The target is an ACT domain-containing protein from Peptostreptococcaceae.

Target sequence: MRTLNFTLRNGMDSMVRVMSLLRRKGFDIKQIRLSGNMLEFEIAEEFSMTVLNNVSKLADVTYIAA

Starting binder sequence: MITEEQLKEFLEKLFVRDLRELKEEYGDSLTFEMAKAQFAGLFKFGRQFTKDPEFIKKILIKAMKQFFPDVSEDDFDDVIAKILQ

Structure prediction before any mutation:
């Protein structure tokens, strides 16, 4: 499992867009945490780059490696 | 952690977005059964955040009524029971 962190630019609306994207793509996202504007979750290592690439395309977020 | 108020906003907005996207894709072909399948998926997802199934149920039905105004809480009892077993 690998932990990914993203800073959300638009609060809950950004959280919704990220989670909607990942659920539509069928990723199993675990341990979802939101602290302020920082979204953190766990993903299986083999999917981490794909998830990172998909989420990073959204204008709502910046990637922050753990 | 996510607060109850944040979770309420999150789940409601997420489900409304899911239903809006289905409506945009399927238009008049969107059925209640398709939306009910989305309800089931999101109910399962919401259980990651809370052990209170009634909390999730009420939020999702509120969102469902925006697209299917005539639904009742009873329409989802079978799906919820299956998930909770």
């Amino acid at each position: 499992m690998r932990t990914l962190n993203f800073t959300l630019r638009n609060g809950m609306d950004s959280m919704v867009r990220v989670m909607s994207l990942l659920r539509r793509k069928g990723f199993d996202i675990k341990q979802i945490r939101l602290s302020g504007n920082m979204l953190e979750f766990e993903i299986a290592e083999e999917f981490s780059m794909t998830v990172l690439n998909n989420v990073s395309k959204l204008a709502d977020v910046t990637y922050i490696a753990a | 952690m996510i607060t109850e108020e944040q979770l309420k906003e999150f789940l409601e907005k997420l489900f409304v977005r899911d239903l809006r996207e289905l409506k945009e894709e399927y238009g008049d072909s969107l059925t209640f059964e398709m939306a009910k399948a989305q309800f089931a998926g999101l109910f399962k997802f919401g259980r990651q955040f809370t052990k209170d199934p009634e909390f999730i149920k009420k939020i999702l039905i509120k969102a469902m009524k925006q697209f299917f105004p005539d639904v009742s809480e009873d329409d989802f009892d079978d799906v919820i029971a299956k998930i909770l077993q």

All structures and binding effects described here are computed predictions, not experimental measurements.

## Trial 1: F10M and F45K

The predicted change in binding for F10M with F45K is a large decrease. In the starting binder, F10 on helix 1 lies against target M12, M15, V16 and M19, while F45 on helix 2 meets target R23 and I32. The variant cannot be placed reliably on the target. Losing either ring could be responsible, as could bringing lysine near an arginine.

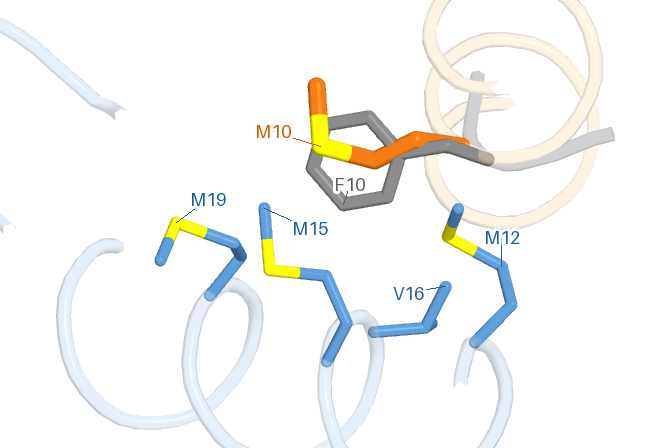
F10M beside target M12, M15, V16 and M19, with the old side chain gray, the new one orange and target residues blue. Each close-up shows one of several predicted models, with close polar atoms joined by dashes; a bond that most other predictions lack is treated as absent in the text.

## Trial 2: M1F and G41W

Given M1F and G41W, the variant is expected to fall far short of the running best, still the starting binder. The N-terminal M1 only grazes target R33 and L34, and G41 on helix 2 grazes target R23. No dependable complex emerges. Tryptophan may need more room than glycine leaves, though neither swap is tested alone.

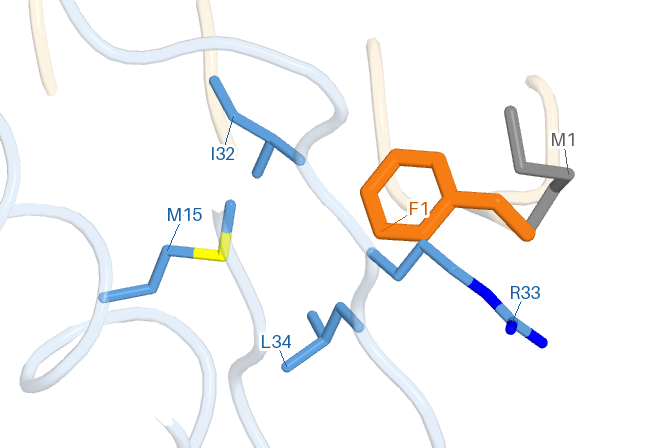
M1F near target M15, I32, R33 and L34.

## Trial 3: E21L and I83V

Swapped into the running best, E21L and I83V boost predicted binding, and both are kept. On helix 1, E21 forms a salt bridge with target R24, whereas leucine rests against that residue. Arginine has a hydrocarbon stretch beneath its charged tip, which can suit a nonpolar partner. Position 83 on helix 4 has no lasting target contact either way, so L21 is the likelier, though unproven, cause.

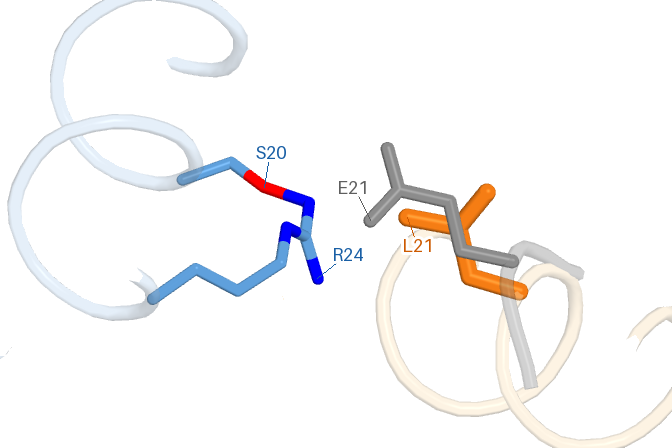
E21L beside target S20 and R24.

## Trial 4: R17D and Q48E

In the model, R17D with Q48E looks like a major downgrade. Binder R17 touches target V16 and hydrogen-bonds to S20, but sits near the like-charged R24. Aspartate removes that repulsion and keeps the bond, yet loses V16. On helix 2, E48 loses the hydrogen bond from Q48 to the backbone of target I29. The lost contacts may outweigh any relief of charge.

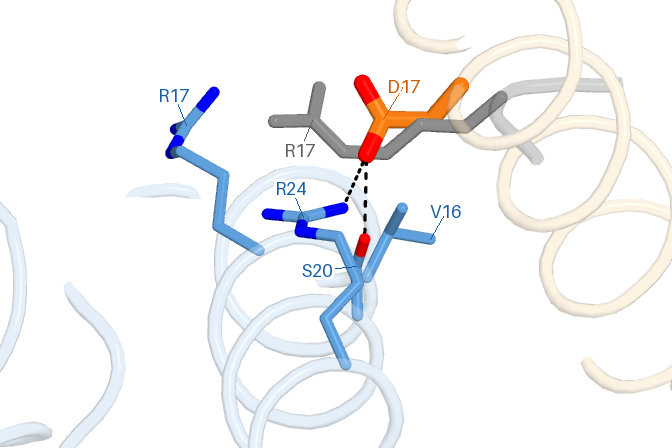
R17D among target V16, R17, S20 and R24.

## Trial 5: E9Q and K13Q

The binder bearing E9Q and K13Q is predicted to engage the target less tightly than the running best. On helix 1, E9 lies against target M12 and K13 forms a salt bridge with target D13. Both glutamines merely brush the surface. A neutral amide cannot replace the ion pair, which plausibly explains part of the loss.

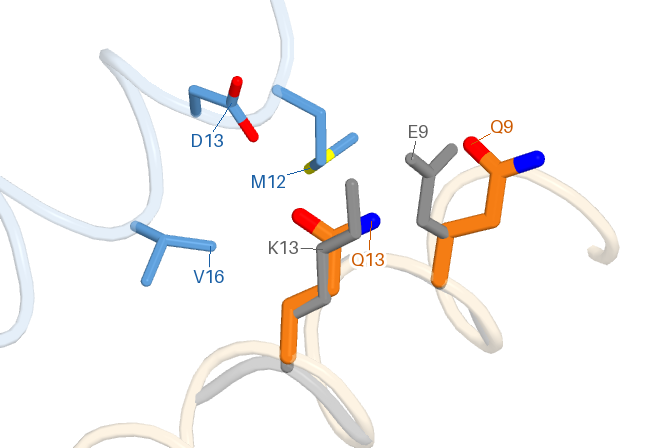
K13Q and E9Q beside target M12, D13 and V16.

## Trial 6: M1Q and F10W

For M1Q with F10W, computed binding drops sharply. The variant has no trustworthy placement on the target. Since M1 makes only glancing contact, suspicion falls on W10, whose double ring may not fit where phenylalanine nestles among three target methionines and a valine.

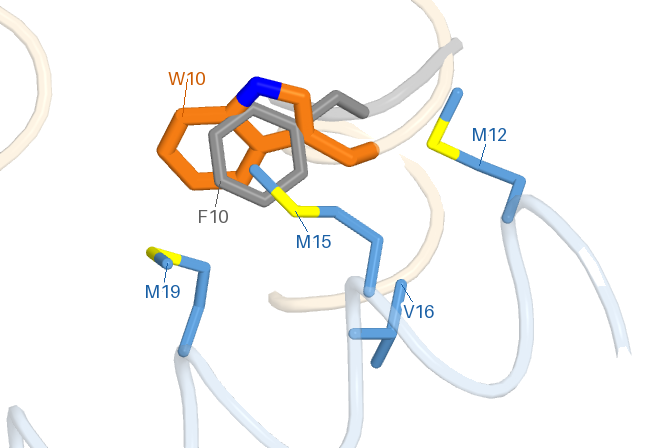
F10W beside target M12, M15, V16 and M19.

## Trial 7: F10Y and L14T

With F10Y and L14T, the variant is expected to trail the running best by a wide margin. Its position on the target is unresolved. Tyrosine adds a hydroxyl at the nonpolar site of F10, while threonine shortens the helix 1 side chain that meets target V16 and S20. Either could weaken the hydrophobic face, and threonine also favors helices less than leucine does.

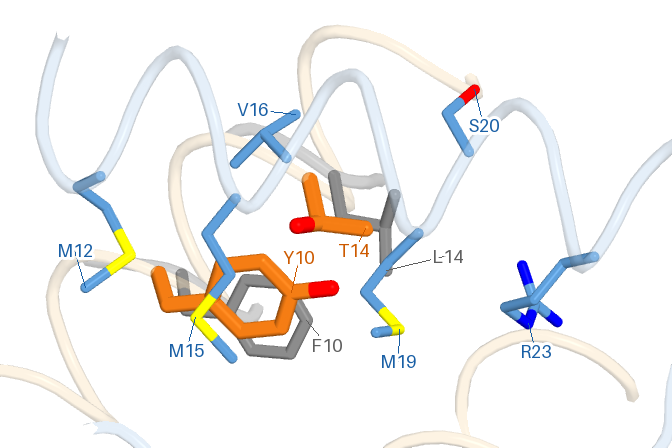
F10Y and L14T, laid onto the earlier design's pose, near target M12, M15, V16, M19, S20 and R23.

## Trial 8: M1S and I2L

Introducing M1S and I2L improves predicted binding, and this variant becomes the running best. In the N-terminal loop, I2 only skims target M15 and L34, but L2 settles against M15 and R33. S1, like M1, makes little contact. Binder Q6 gains a hydrogen bond to the backbone of target L34, and binder R17 now touches target R17. Together the swaps seem to seat the N-terminus better along the target's strand.

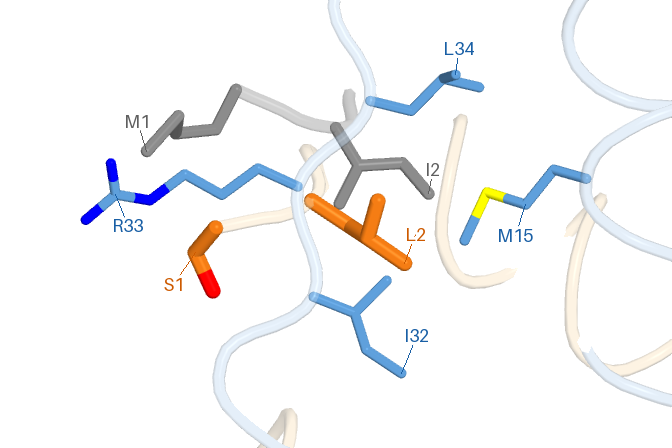
I2L and M1S beside target M15, I32, R33 and L34.

## Trial 9: K13P and L21R

Modelled together, K13P and L21R look like a severe setback. No convincing complex is found. Proline gives up the salt bridge to target D13 and the contact with V16, and tends to break helices. Arginine at binder position 21 would face the positive charge of target R24. Either could be enough.

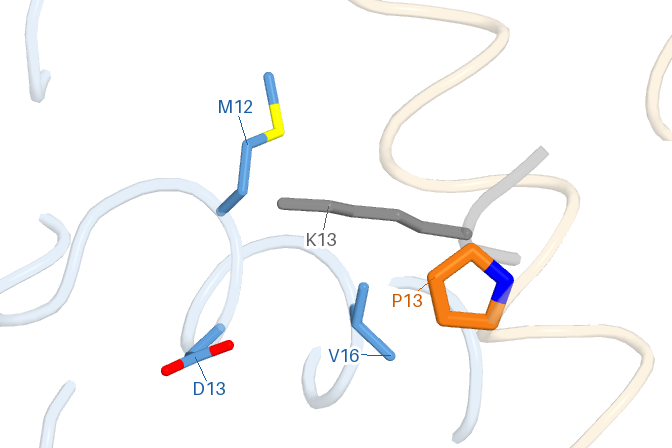
K13P near target M12, D13 and V16.

## Trial 10: F10L and L21E

The binder carrying F10L and L21E is predicted to hold the target less tightly than the running best. L10 reaches the same four target residues as phenylalanine, and E21 restores the salt bridge with target R24. However, binder L2 loses target M15 and R33, and Q6 loses its backbone bond. Leucine may fill the site less fully, but the return to E21 could also account for the decline.

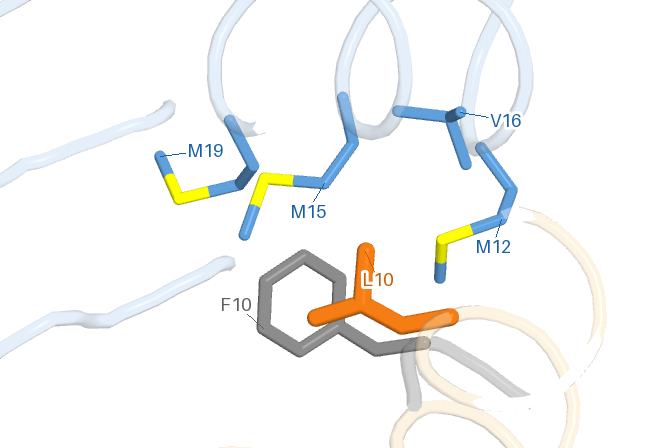
F10L beside target M12, M15, V16 and M19.

## Trial 11: K13H and F45D

The predicted effect of K13H with F45D is a large loss of binding. H13 touches target M12 in place of D13 and V16, forfeiting a salt bridge. D45 forms a new one with target R23 but lacks the contact phenylalanine made with I32. The new ion pair apparently cannot repay what the two swaps remove.

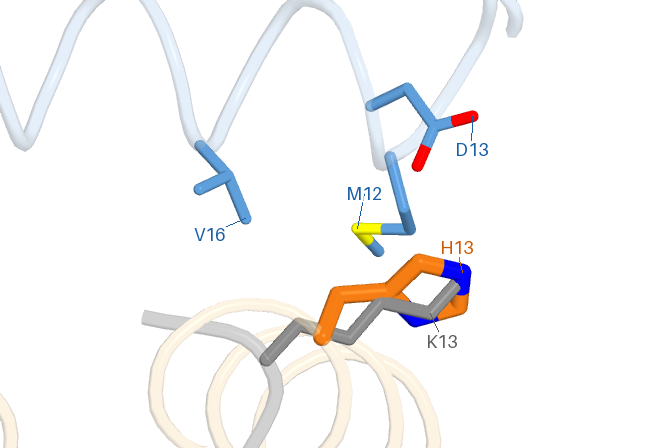
K13H beside target M12, D13 and V16.

## Trial 12: R17Y

Given R17Y, the variant is expected to surpass the running best, and the swap is carried forward. Binder R17 lies against target V16 and R17, with its charge close to target R24. Tyrosine retains both contacts, also rests on target S20, and removes the repulsion. This single swap suggests that a broad, neutral ring suits a site flanked by arginines.

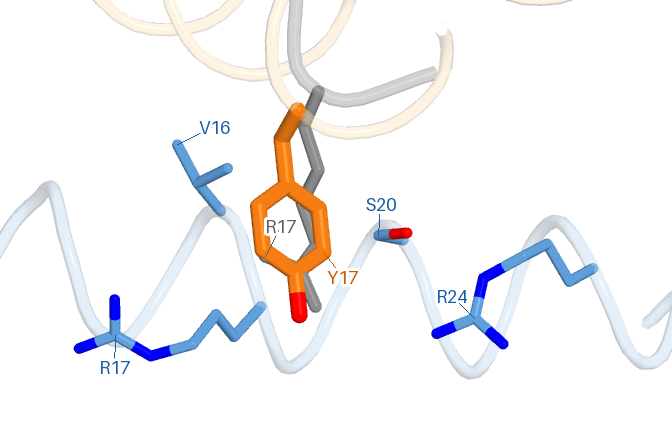
R17Y among target V16, R17, S20 and R24.

## Trial 13: S1M and L21E

Placed in the running best, S1M and L21E impair predicted binding. M1 gains contact with target Q31, where serine only brushed I32 and R33. E21 gives up leucine's contact with target R24 and this time forms no salt bridge. That uncompensated loss is a plausible cause, although both swaps undo parts of earlier gains.

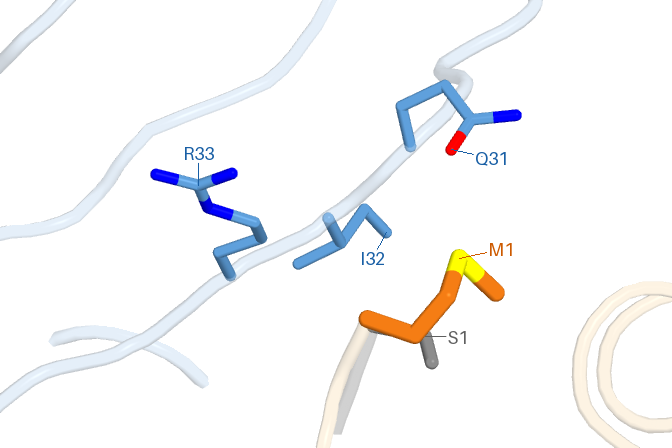
S1M near target Q31, I32 and R33.

## Trial 14: K13Q and D18E

By calculation, K13Q with D18E looks like a downgrade. On helix 1, E18 preserves aspartate's hydrogen bond to target S20 and salt bridge with R23. Q13 trades target D13 and V16 for M12, again suggesting that the lysine matters. The longer E18 may contribute too, since neighboring L21 loses target R24.

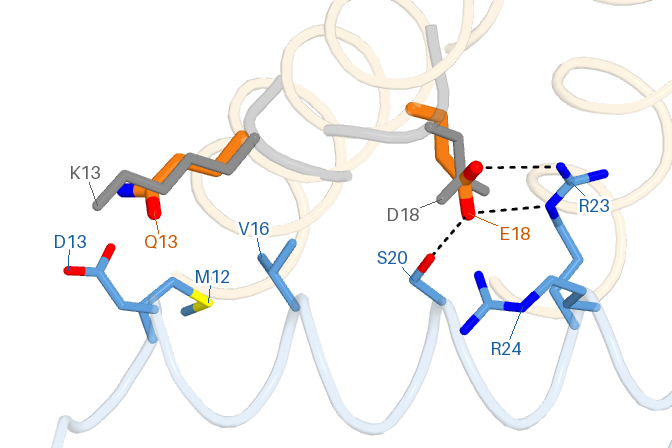
D18E and K13Q beside target M12, D13, V16, S20, R23 and R24.

## Trial 15: F49Y

The binder bearing F49Y is predicted to engage the target more weakly than the running best. Either ring on helix 2 lies against target I32. Elsewhere, binder K13 loses target V16, and L14 shifts from target M19 to V16. These changes offer no clear explanation, though the added hydroxyl may be unwelcome beside a nonpolar partner.

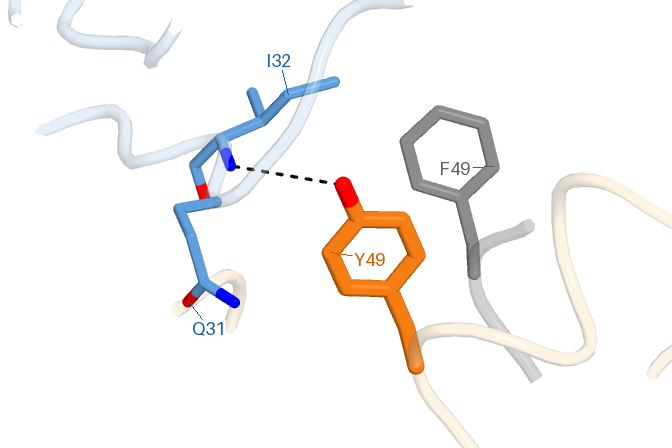
F49Y beside target Q31 and I32.

## Trial 16: E9V and F10I

For E9V with F10I, modelled binding falls steeply. V9 still touches target M12, but I10 no longer reaches V16. Binder L2 also loses target M15, and L21 loses R24. Both new residues branch close to the backbone, which may strain helix 1, and isoleucine probably covers the patch less well than a ring.

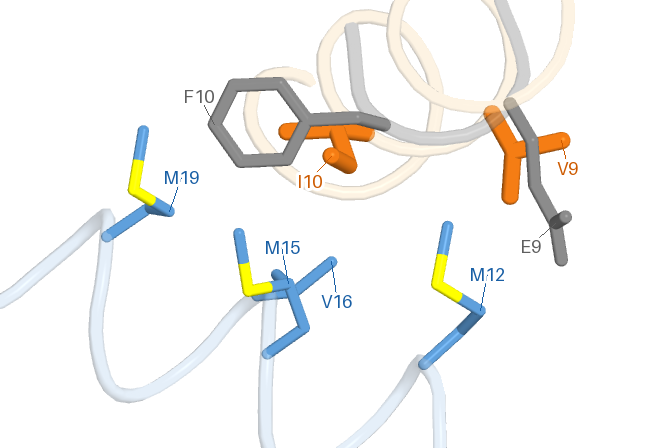
F10I and E9V beside target M12, M15, V16 and M19.

## Trial 17: Q6I and E9Y

With Q6I and E9Y, the variant is expected to fall short of the running best. Y9 maintains contact with target M12. On helix 1, Q6 both touches M12 and hydrogen-bonds to the backbone of target L34, whereas isoleucine only grazes M12 and has no polar group to make that bond. Its loss may matter, even though binder Q48 regains its bond to target I29.

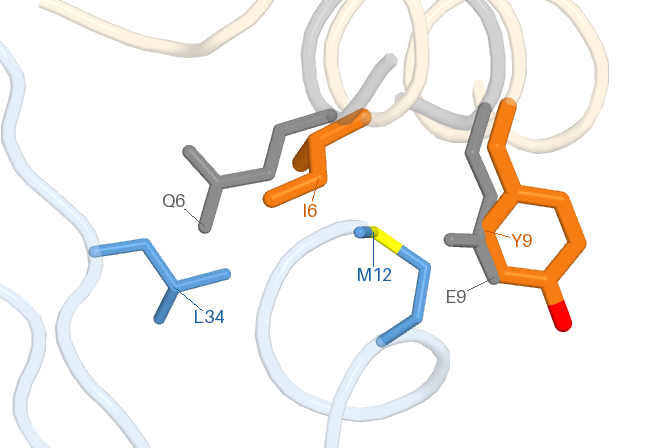
Q6I and E9Y near target M12 and L34.

## Trial 18: Q6H and Q38N

Swapping in Q6H and Q38N greatly weakens predicted binding. H6 keeps target M12 but loses the bond to the L34 backbone. On helix 2, N38 gains a hydrogen bond to target R23, which glutamine scarcely reached, and binder D18 gains a salt bridge with target R24. The lost backbone bond echoes the previous trial, but the contacts do not explain so large a drop.

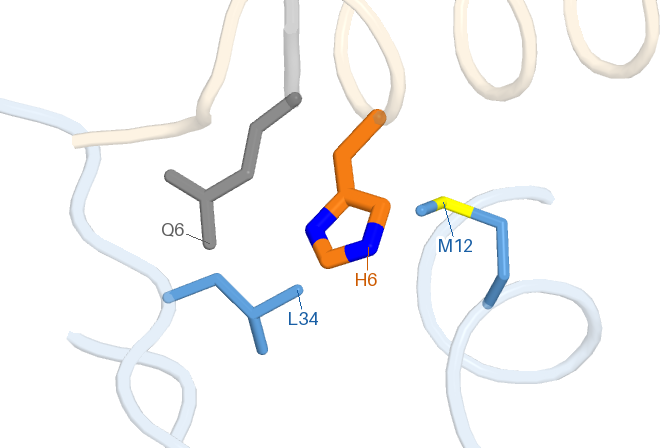
Q6H near target M12 and L34.

## Trial 19: D18Y and L21E

In the model, D18Y with L21E looks like a substantial step down. Y18 rests on target S20 and hydrogen-bonds to R23, but loses aspartate's salt bridge. E21 makes no lasting contact, and binder L42 loses target R23. The two swaps together probably loosen the hold on the target's adjacent arginines.

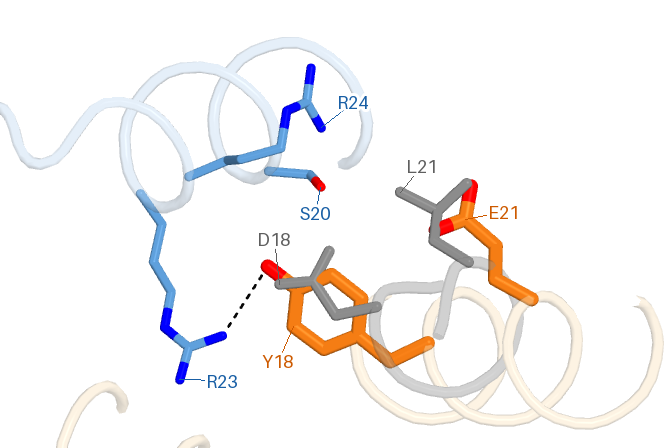
D18Y and L21E beside target S20, R23 and R24.

## What the target wants

The best design overall comes from trial 12 and carries M1S, I2L, R17Y, E21L and I83V. Its modelled interface is confident, and it is predicted to bind far better than the starting binder.

Final binder sequence: SLTEEQLKEFLEKLFVYDLRLLKEEYGDSLTFEMAKAQFAGLFKFGRQFTKDPEFIKKILIKAMKQFFPDVSEDDFDDVIAKVLQ

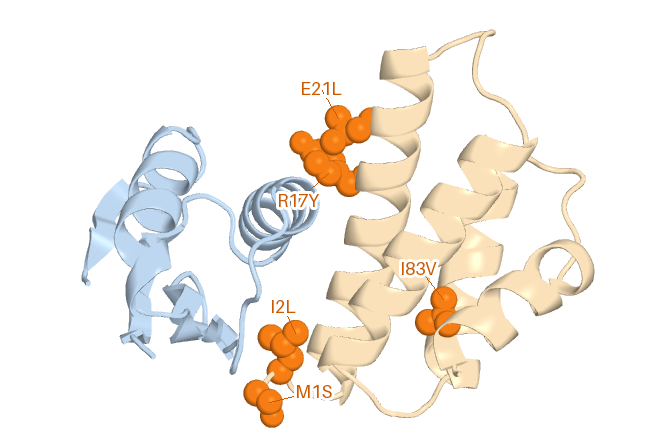
The final complex, with the target pale blue, the binder pale orange and side chains that differ from the start shown as orange spheres.

The predictions favor a nonpolar core on binder helix 1, with F10 against target M12, M15, V16 and M19, and L14 against M19 and S20. Every variant replacing F10 fares worse, although each carries a second swap. Around this core they favor specific polar partners: Q6 for the backbone of target L34, K13 for target D13, and an acidic residue at position 18 for target S20 and R23. Binder E9 adds contact with target M12.

Near the target's arginines, uncharged side chains also do well. Y17, the one gain traced to a single swap, covers target V16, R17 and S20, while L21 meets R24, and L42 and F45 meet R23. At the strand, the models favor L2 against target M15 and R33, its backbone bonded to I32, with F49 also resting on I32.

The predictions argue against a hydroxyl on the ring at binder position 49. Less directly, they discourage proline in helix 1, bulk at position 41, charge at positions 21 and 45, and giving up the polar contacts of Q6, K13 or D18. An extra salt bridge is no guarantee of stronger predicted binding when it comes at the expense of a close nonpolar fit.